Client: The target is a Mop domain-containing protein from Methanomicrobiales.

Target sequence: MDEGKAGVVLNTPKSRKVASFIGIENILDGTVTANDGGHATVVAGGQAFEALTDAAPGEEVTLCIRADDVVISVGDGRRSSARNTMAGTVVLVVENGPIAEVQVDAGVTLTAVLTRRSVQDLGLVPGTPVTLSVKATAIHVIRSFS

Starting binder sequence: SARYMRMLEELVESVEKILDALEYEPEKALEYLKELEAIARKYGTPQAIYSYNQMKEYVEANL

The two are predicted to dock like this:
């Protein structure tokens, strides 16, 4: 009955529009550069991400990362299960009641969602140097098809 | 999780169909919006409900 259900396609400006209707805050266009048994390296915005996908090297993909899955820390990195860590600088903090959205420039712009208390405890203001962490399992890779 | 990933795939596919319909076959956009509503009921997540509400408003504004 259904045709064209091979996978999700988000590799165009239409794909960004689709992702916005789904409420995913971090949408990055990237290219798979390596894949070892489903553990892929995807380059997006000059940053290398590790993600789980069966997309092949050379394939153009869209990375979707929920703001809830972006972890901000201040200070040097700590060992964790997060495979993706990158240095960045806070650009903007927007508070909505108990929740804050924090935009970070890490070569790409990523948005994280934290509690207002966490923003206060970490001293997050524009200009604060931070480390972003994202688990490979939290990166949803959307493949193209024709 | 696998269920969350399947939800995302269904949401994306459904939203794509609605956007395509608005461009080429506007009468089918309402039919496909009912399918998105069913997906939102199936998963019951804030994300799926958000997707339905946003798409509904968009369809009504662009029909």
């Amino acid at each position: 009955m259904d045709e064209g259900k091979a996978g999700v396609v988000l590799n165009t400006p239409k794909s960004r529009k689709v992702a916005s209707f789904i409420g995913i805050e971090n949408i990055l266009d990237g290219t798979v550069t390596a894949n070892d048994g489903g553990h892929a390296t995807v380059v997006a915005g000059g940053q290398a991400f590790e993600a789980l996908t069966d997309a092949a090297p050379g394939e153009e993909v869209t990375l979707c990362i929920r703001a809830d899955d972006v972890v901000i820390s201040v200070g040097d990195g700590r060992r964790s299960s997060a495979r993706n860590t990158m240095a960045g600088t806070v650009v903007l903090v927007v508070e909505n009641g108990p929740i804050a959205e924090v935009q970070v420039d890490a070569g790409v712009t990523l948005t994280a969602v934290l509690t207002r208390r966490s923003v206060q405890d970490l001293g997050l203001v524009p200009g604060t140097p931070v480390t972003l962490s994202v688990k490979a399992t939290a990166i949803h890779v959307i493949r193209s098809f024709s | 999780s696998a269920r969350y990933m399947r939800m995302l795939e269904e949401l994306v596919e459904s939203v794509e169909k609605i956007l395509d319909a608005l461009e080429y076959e506007p009468e089918k956009a309402l039919e496909y919006l009912k399918e998105l509503e069913a997906i939102a009921r199936k998963y019951g997540t804030p994300q799926a409900i958000y997707s339905y509400n946003q798409m509904k408003e968009y369809v009504e504004a662009n029909l």

Consultant: All structures and binding effects here are computed, not measured in a laboratory.

Client: In the first trial, what happens to affinity when the binder takes Gln54 to Ile and Tyr58 to Arg?

Consultant: Predicted affinity falls. In the starting design, both residues lie on helix 3 against the target's Phe21, and Tyr58 also hydrogen bonds to the target's Lys17. The variant has no reliable pose. Replacing an aromatic ring with a positive charge near a lysine could be costly, but this trial cannot separate the mutations.

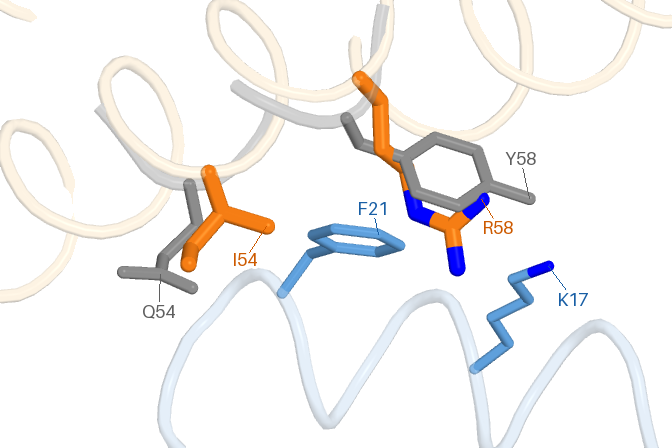
Gln54 to Ile and Tyr58 to Arg, overlaid on the earlier pose near target Lys17 and Phe21, with old side chains gray, new ones orange and target residues blue. Here and below, any dashes link polar atoms that lie close in one sampled model; the description keeps to bonds found in a majority of the models.

Client: Do Tyr4 to Glu and Glu13 to Asp compromise binding?

Consultant: No, predicted binding is intact. On helix 1, Tyr4 rests against the target's Arg66 and His140, while Glu13 only grazes its Gly4. Neither replacement keeps a steady contact, but binder Leu19 picks up target Phe21. The tyrosine's packing seems dispensable here. The starting design remains the template, the best so far.

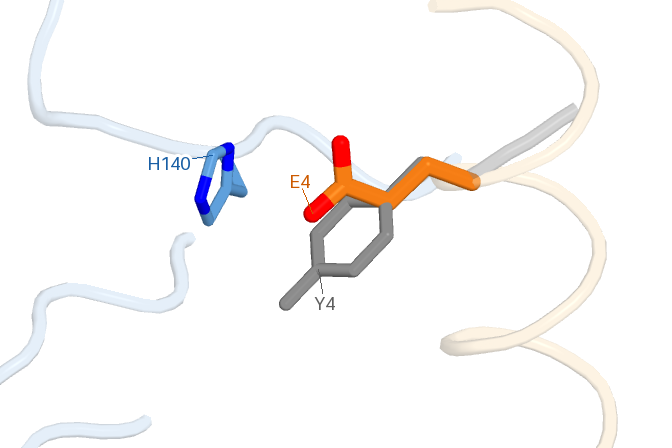
Tyr4 to Glu near target His140, with the old binder overlaid on the new pose.

Client: What is the impact of Val15 to Phe?

Consultant: Computed binding strength decreases. Val15, on helix 1, nestles against Val18 and Phe21 of a target helix. With phenylalanine there is no dependable pose, probably because the ring is too large for a space that suits valine.

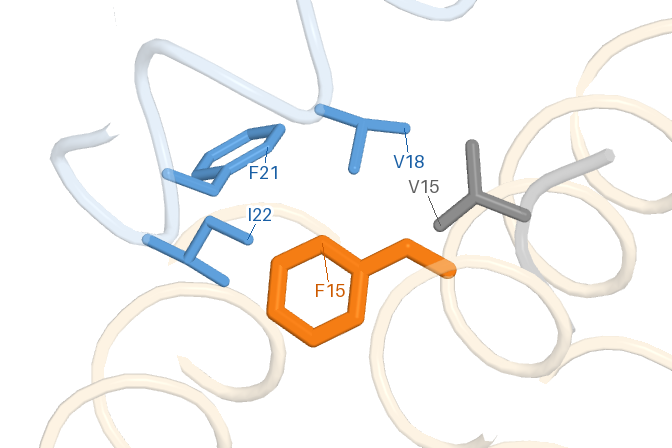
Val15 to Phe beside target Val18, Phe21 and Ile22.

Client: Do Met5 to Tyr and Gln54 to Arg make the binder stick better?

Consultant: No, predicted binding stays roughly where it was. Tyrosine on helix 1 leans on the target's strand residue His140, as methionine does, and arginine takes over glutamine's packing against target Phe21. The same partners are met with no evident gain, so the template stands.

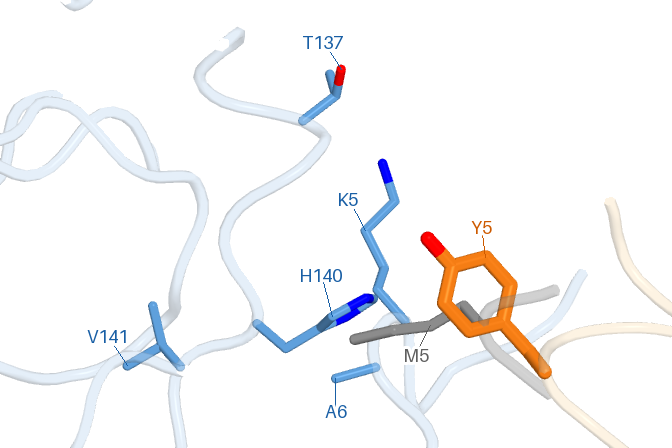
Met5 to Tyr near target His140 and Val141.

Client: Tighter or looser after Ser51 to Thr?

Consultant: Neither, really, in the prediction. Ser51, on helix 3, hydrogen bonds to the backbone of target Phe21, whereas threonine, with its extra methyl group, touches target Ile22 instead. The pose shifts: binder Gln47 loses its hydrogen bond to that isoleucine's backbone, and binder Leu19 reaches target Phe21. The changes may cancel, and serine stays.

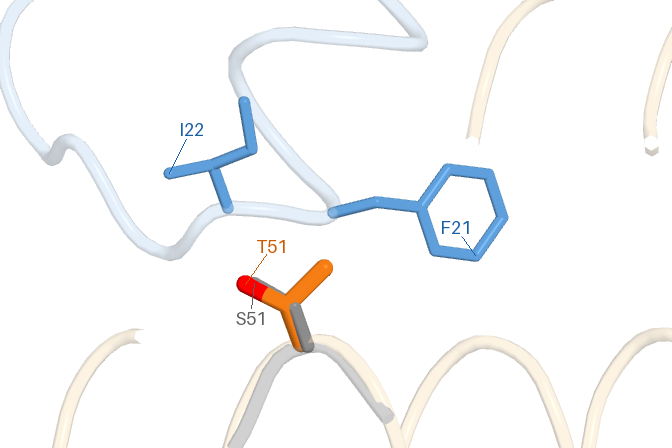
Ser51 to Thr beside target Phe21 and Ile22.

Client: How would you characterise Gln47 to Ile with Met55 to Tyr?

Consultant: Impaired binding is predicted, with no trustworthy pose. In the template, Gln47 hydrogen bonds to the backbone of target Ile22, and Met55, further along helix 3, lies against target Phe21. An isoleucine side chain cannot make that bond, and tyrosine is bulkier and stiffer than methionine. Either could be responsible.

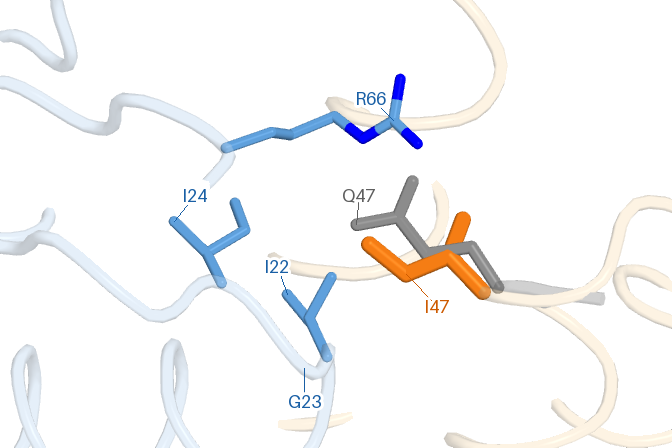
Gln47 to Ile, overlaid on the earlier pose near target Ile22, Gly23, Ile24 and Arg66.

Client: What happens to affinity with Ser51 to Met and Gln54 to Leu?

Consultant: Predicted affinity falls, and the binder's placement becomes uncertain. Both original residues meet target Phe21, serine by a backbone hydrogen bond and glutamine by packing. Threonine is tolerated without that bond, so methionine's length may matter more than the missing hydroxyl, though the leucine could also contribute.

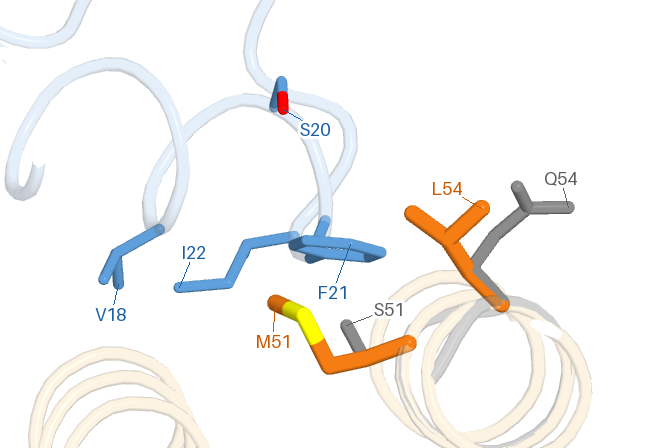
Ser51 to Met and Gln54 to Leu, overlaid on the earlier pose near target Phe21 and Ile22.

Client: Do Met5 to Thr and Glu9 to Gln compromise binding?

Consultant: No, they greatly strengthen predicted binding. Thr5 hydrogen bonds to target His140, where methionine only packs. Glu9 has no steady partner, but Gln9 lies against the target strand at Ile142 and Arg143 and hydrogen bonds to the arginine's backbone. Its amide can donate a hydrogen bond, which a charged glutamate cannot.

Further along helix 1, binder Val12 gains target Ile142, while binder Glu13 and Glu16 reach target Phe145. The pair shares the credit, and this design becomes the template.

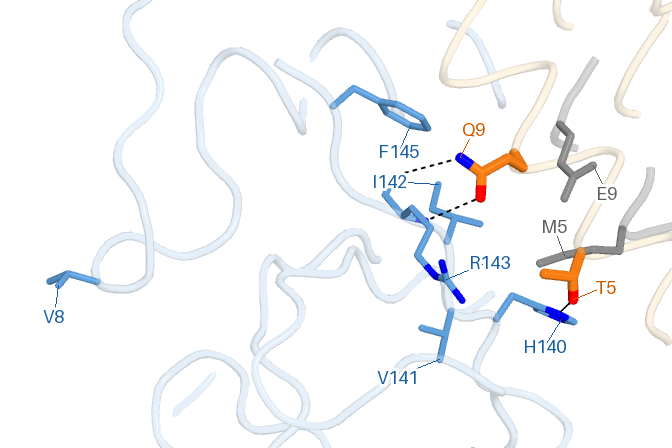
Met5 to Thr and Glu9 to Gln beside target His140, Ile142, Arg143 and Phe145.

Client: What is the impact of Gln54 to Ile alone?

Consultant: Computed binding strength is essentially unaffected, so glutamine stays. Isoleucine touches target Phe21 just as glutamine does. That casts suspicion on Tyr58 to Arg in the first trial, although the template has changed since.

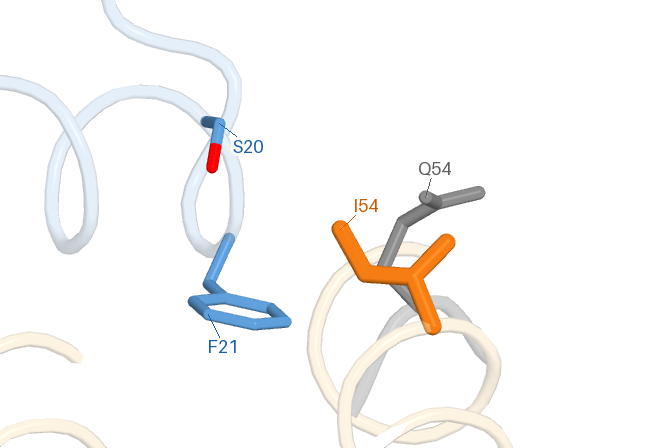
Gln54 to Ile near target Ser20 and Phe21.

Client: Does Val12 to Ala make the binder stick better?

Consultant: Yes, it improves predicted binding. Val12, in the middle of helix 1, touches target Val18, Ile22, Ile142 and Phe145, and alanine keeps only Phe145. However, binder Glu13 trades its contact with that ring for a salt bridge to target Arg143, and binder Glu16 hydrogen bonds to the backbone of target Ser146. The smaller side chain may let the helix settle into a better position for these interactions. Ala12 joins the template.

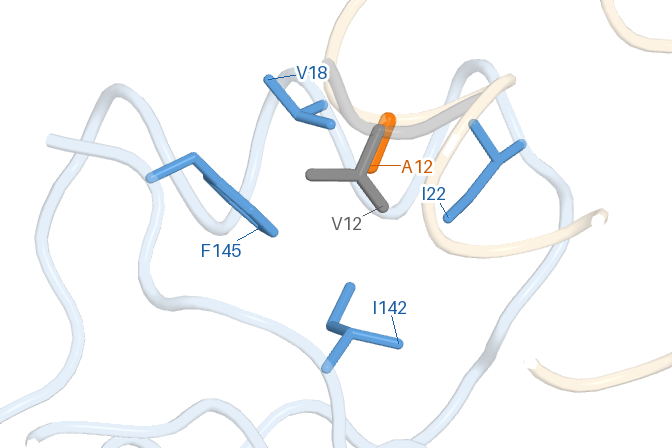
Val12 to Ala among target Val18, Ile22, Ile142 and Phe145.

Client: On this template, tighter or looser after Gln54 to Ile?

Consultant: Neither, by the prediction. Both side chains again rest on target Phe21, so a more hydrophobic residue seems to add little here. Gln54 is kept.

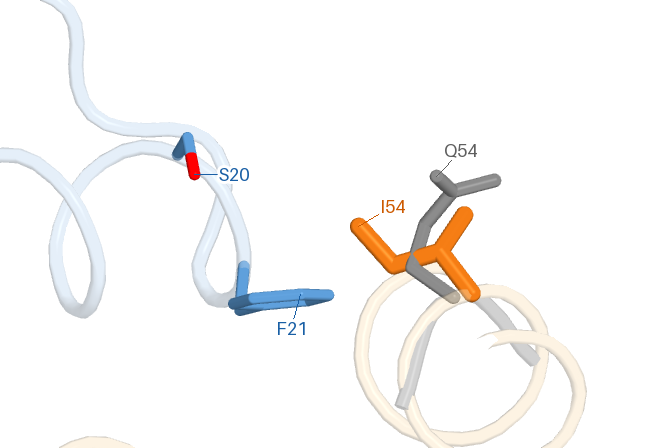
Gln54 to Ile beside target Ser20 and Phe21.

Client: How would you characterise Glu16 to Ala with Pro46 to Asp?

Consultant: Improved binding is predicted, and both mutations enter the template. Glu16 touches target Lys14 and Phe145, forming a salt bridge with the lysine and a hydrogen bond to the backbone of target Ser146. Alanine retains only the Phe145 contact. Binder position 46, on helix 3, has no steady partner before or after. The contacts do not explain the gain, and neither mutation can be credited alone.

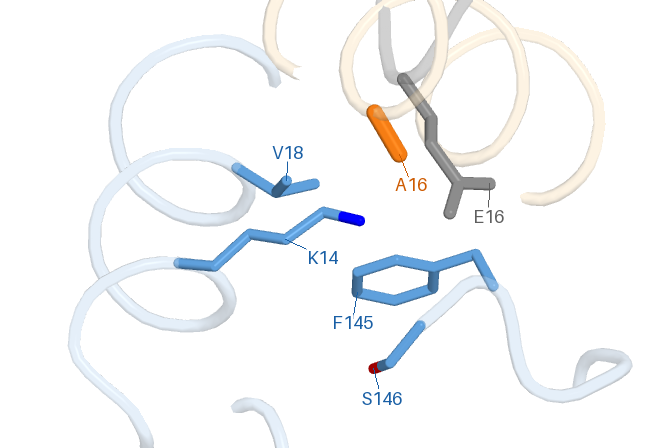
Glu16 to Ala near target Lys14, Val18, Phe145 and Ser146.

Client: What happens to affinity with Thr5 to Met and Gln9 to Glu?

Consultant: Predicted affinity falls sharply. With the starting residues restored, Met5 merely brushes target His140 and Glu9 has no stable hold on the strand. Binder Ala12 also loses target Phe145, and binder Glu13 its salt bridge to target Arg143. A new contact between binder Tyr50 and target Gly23 does not compensate. The Thr5 and Gln9 pair appears to secure this stretch of helix, and it stays.

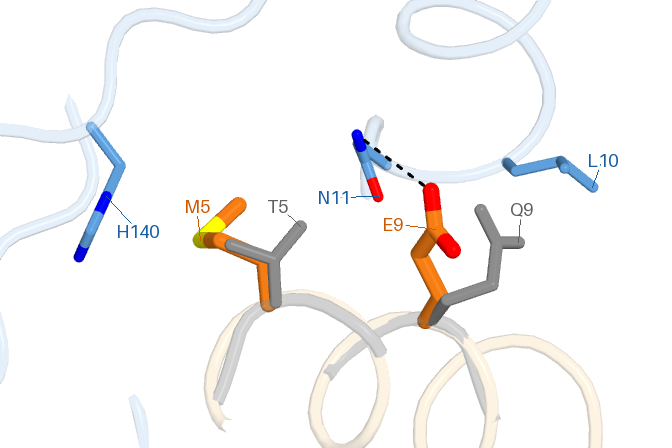
Thr5 to Met and Gln9 to Glu near target Leu10, Asn11 and His140, with the old binder overlaid on the new pose.

Client: Does Leu8 to Gly compromise binding?

Consultant: Yes, predicted binding is badly compromised. Leu8, on helix 1, sits against target Ile24 and His140, whereas glycine only skims target Ile22. Binder Thr5 and Gln9 lose their hydrogen bonds to the strand, and Gln9 also leaves target Ile142. Binder Leu19 and Tyr50 find contacts around target Phe21, Ile22 and Gly23, but these fall short. Glycine probably leaves a cavity and may also loosen the helix.

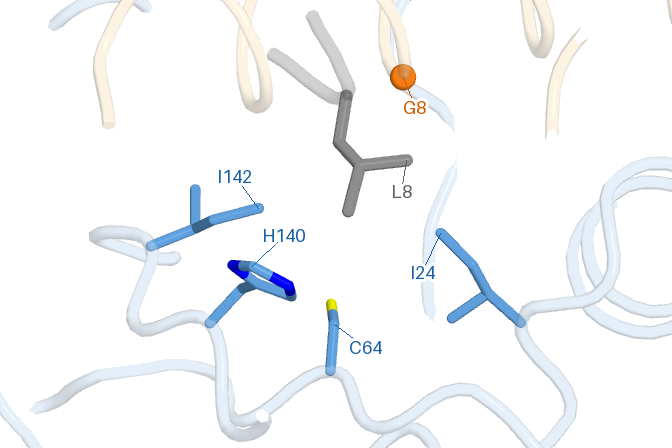
Leu8 to Gly among target Ile24, Cys64, His140 and Ile142.

Client: What is the impact of Gln47 to Leu?

Consultant: Computed binding strength decreases. Leucine packs against target Ile22 and Gly23 but cannot keep glutamine's backbone hydrogen bond. Binder Leu19 and Ser51 gain packing on the target helix, while binder Glu13 loses its salt bridge to target Arg143. Since the Ile47 variant also fares worse, this site seems to prefer a polar side chain, although the Thr51 variant shows that the bond can sometimes be spared.

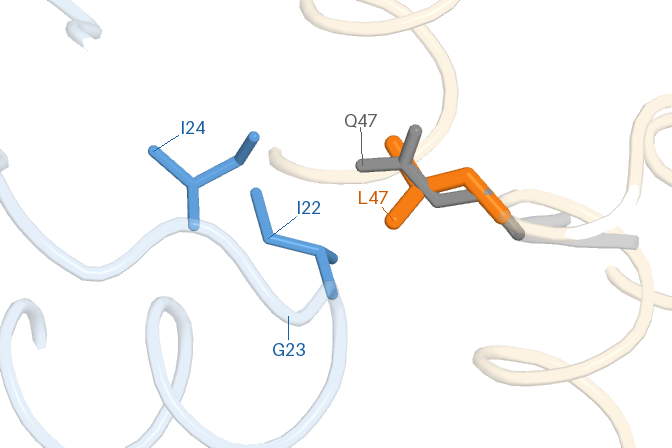
Gln47 to Leu beside target Ile22, Gly23 and Ile24.

Client: Do Ala12 to Leu and Glu13 to Arg make the binder stick better?

Consultant: No, they make predicted binding much worse. Leu12 meets target Ile22 instead of Phe145, and Arg13 only grazes target Ser146, with the salt bridge to target Arg143 gone. Binder Gln9 also lets go of that arginine, although binder Leu19 gains target Val18 and Phe21. Extra bulk at 12, repulsion between arginines, or both could push the helix away from the strand.

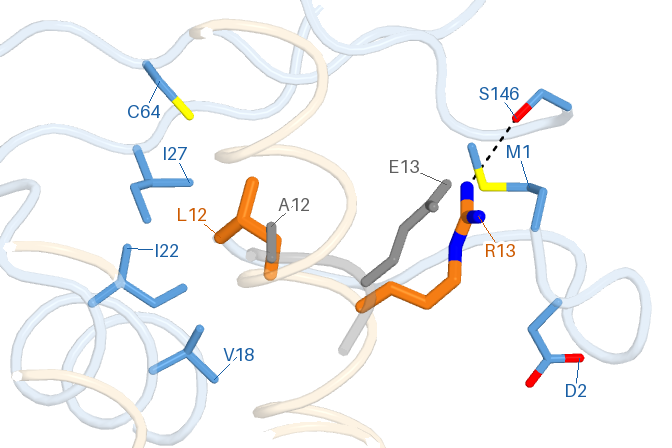
Ala12 to Leu and Glu13 to Arg near target Val18, Ile22 and Ser146.

Client: Which design is best overall, and what does this target want?

Consultant: The best is the template carrying Met5 to Thr, Glu9 to Gln, Val12 to Ala, Glu16 to Ala and Pro46 to Asp. It is predicted to bind far better than the start, with a confidently modelled interface.

Final binder sequence: SARYTRMLQELAESVAKILDALEYEPEKALEYLKELEAIARKYGTDQAIYSYNQMKEYVEANL

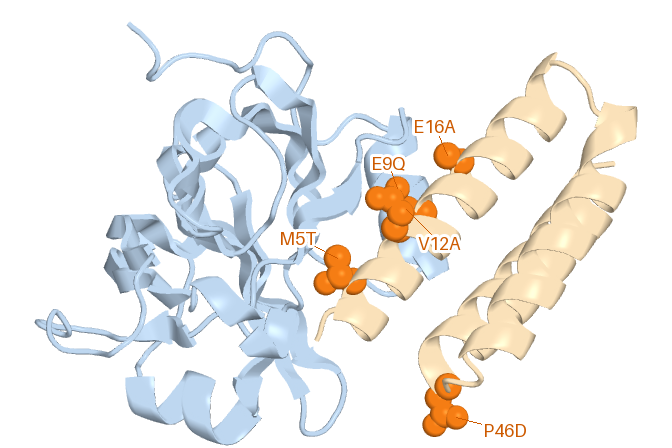
The final complex, with the target pale blue, the binder pale orange and the side chains that differ from the start as orange spheres.

Consultant: The predictions favor a helix 1 that holds the target strand from His140 to Arg143. That means neutral hydrogen bonding residues, Thr5 and Gln9, tested only as a pair, with hydrophobic Leu8 between them and acidic Glu13 facing target Arg143. Small side chains suit binder positions 12 and 16 against target Phe145, with clearer evidence for 12.

Against the target helix, they favor compact Val15, polar Gln47 and a small residue such as serine or threonine at 51. Binder Met55 and Tyr58 cover target Phe21, and binder Asp20 pairs with target Lys14, though none is tested alone. Binder position 54 is permissive.

They disfavor glycine at binder position 8, a large ring at 15 and a hydrophobic replacement at 47. On the evidence of paired mutations, they also caution against bulk at 12 or 51 and arginine at 13 or 58.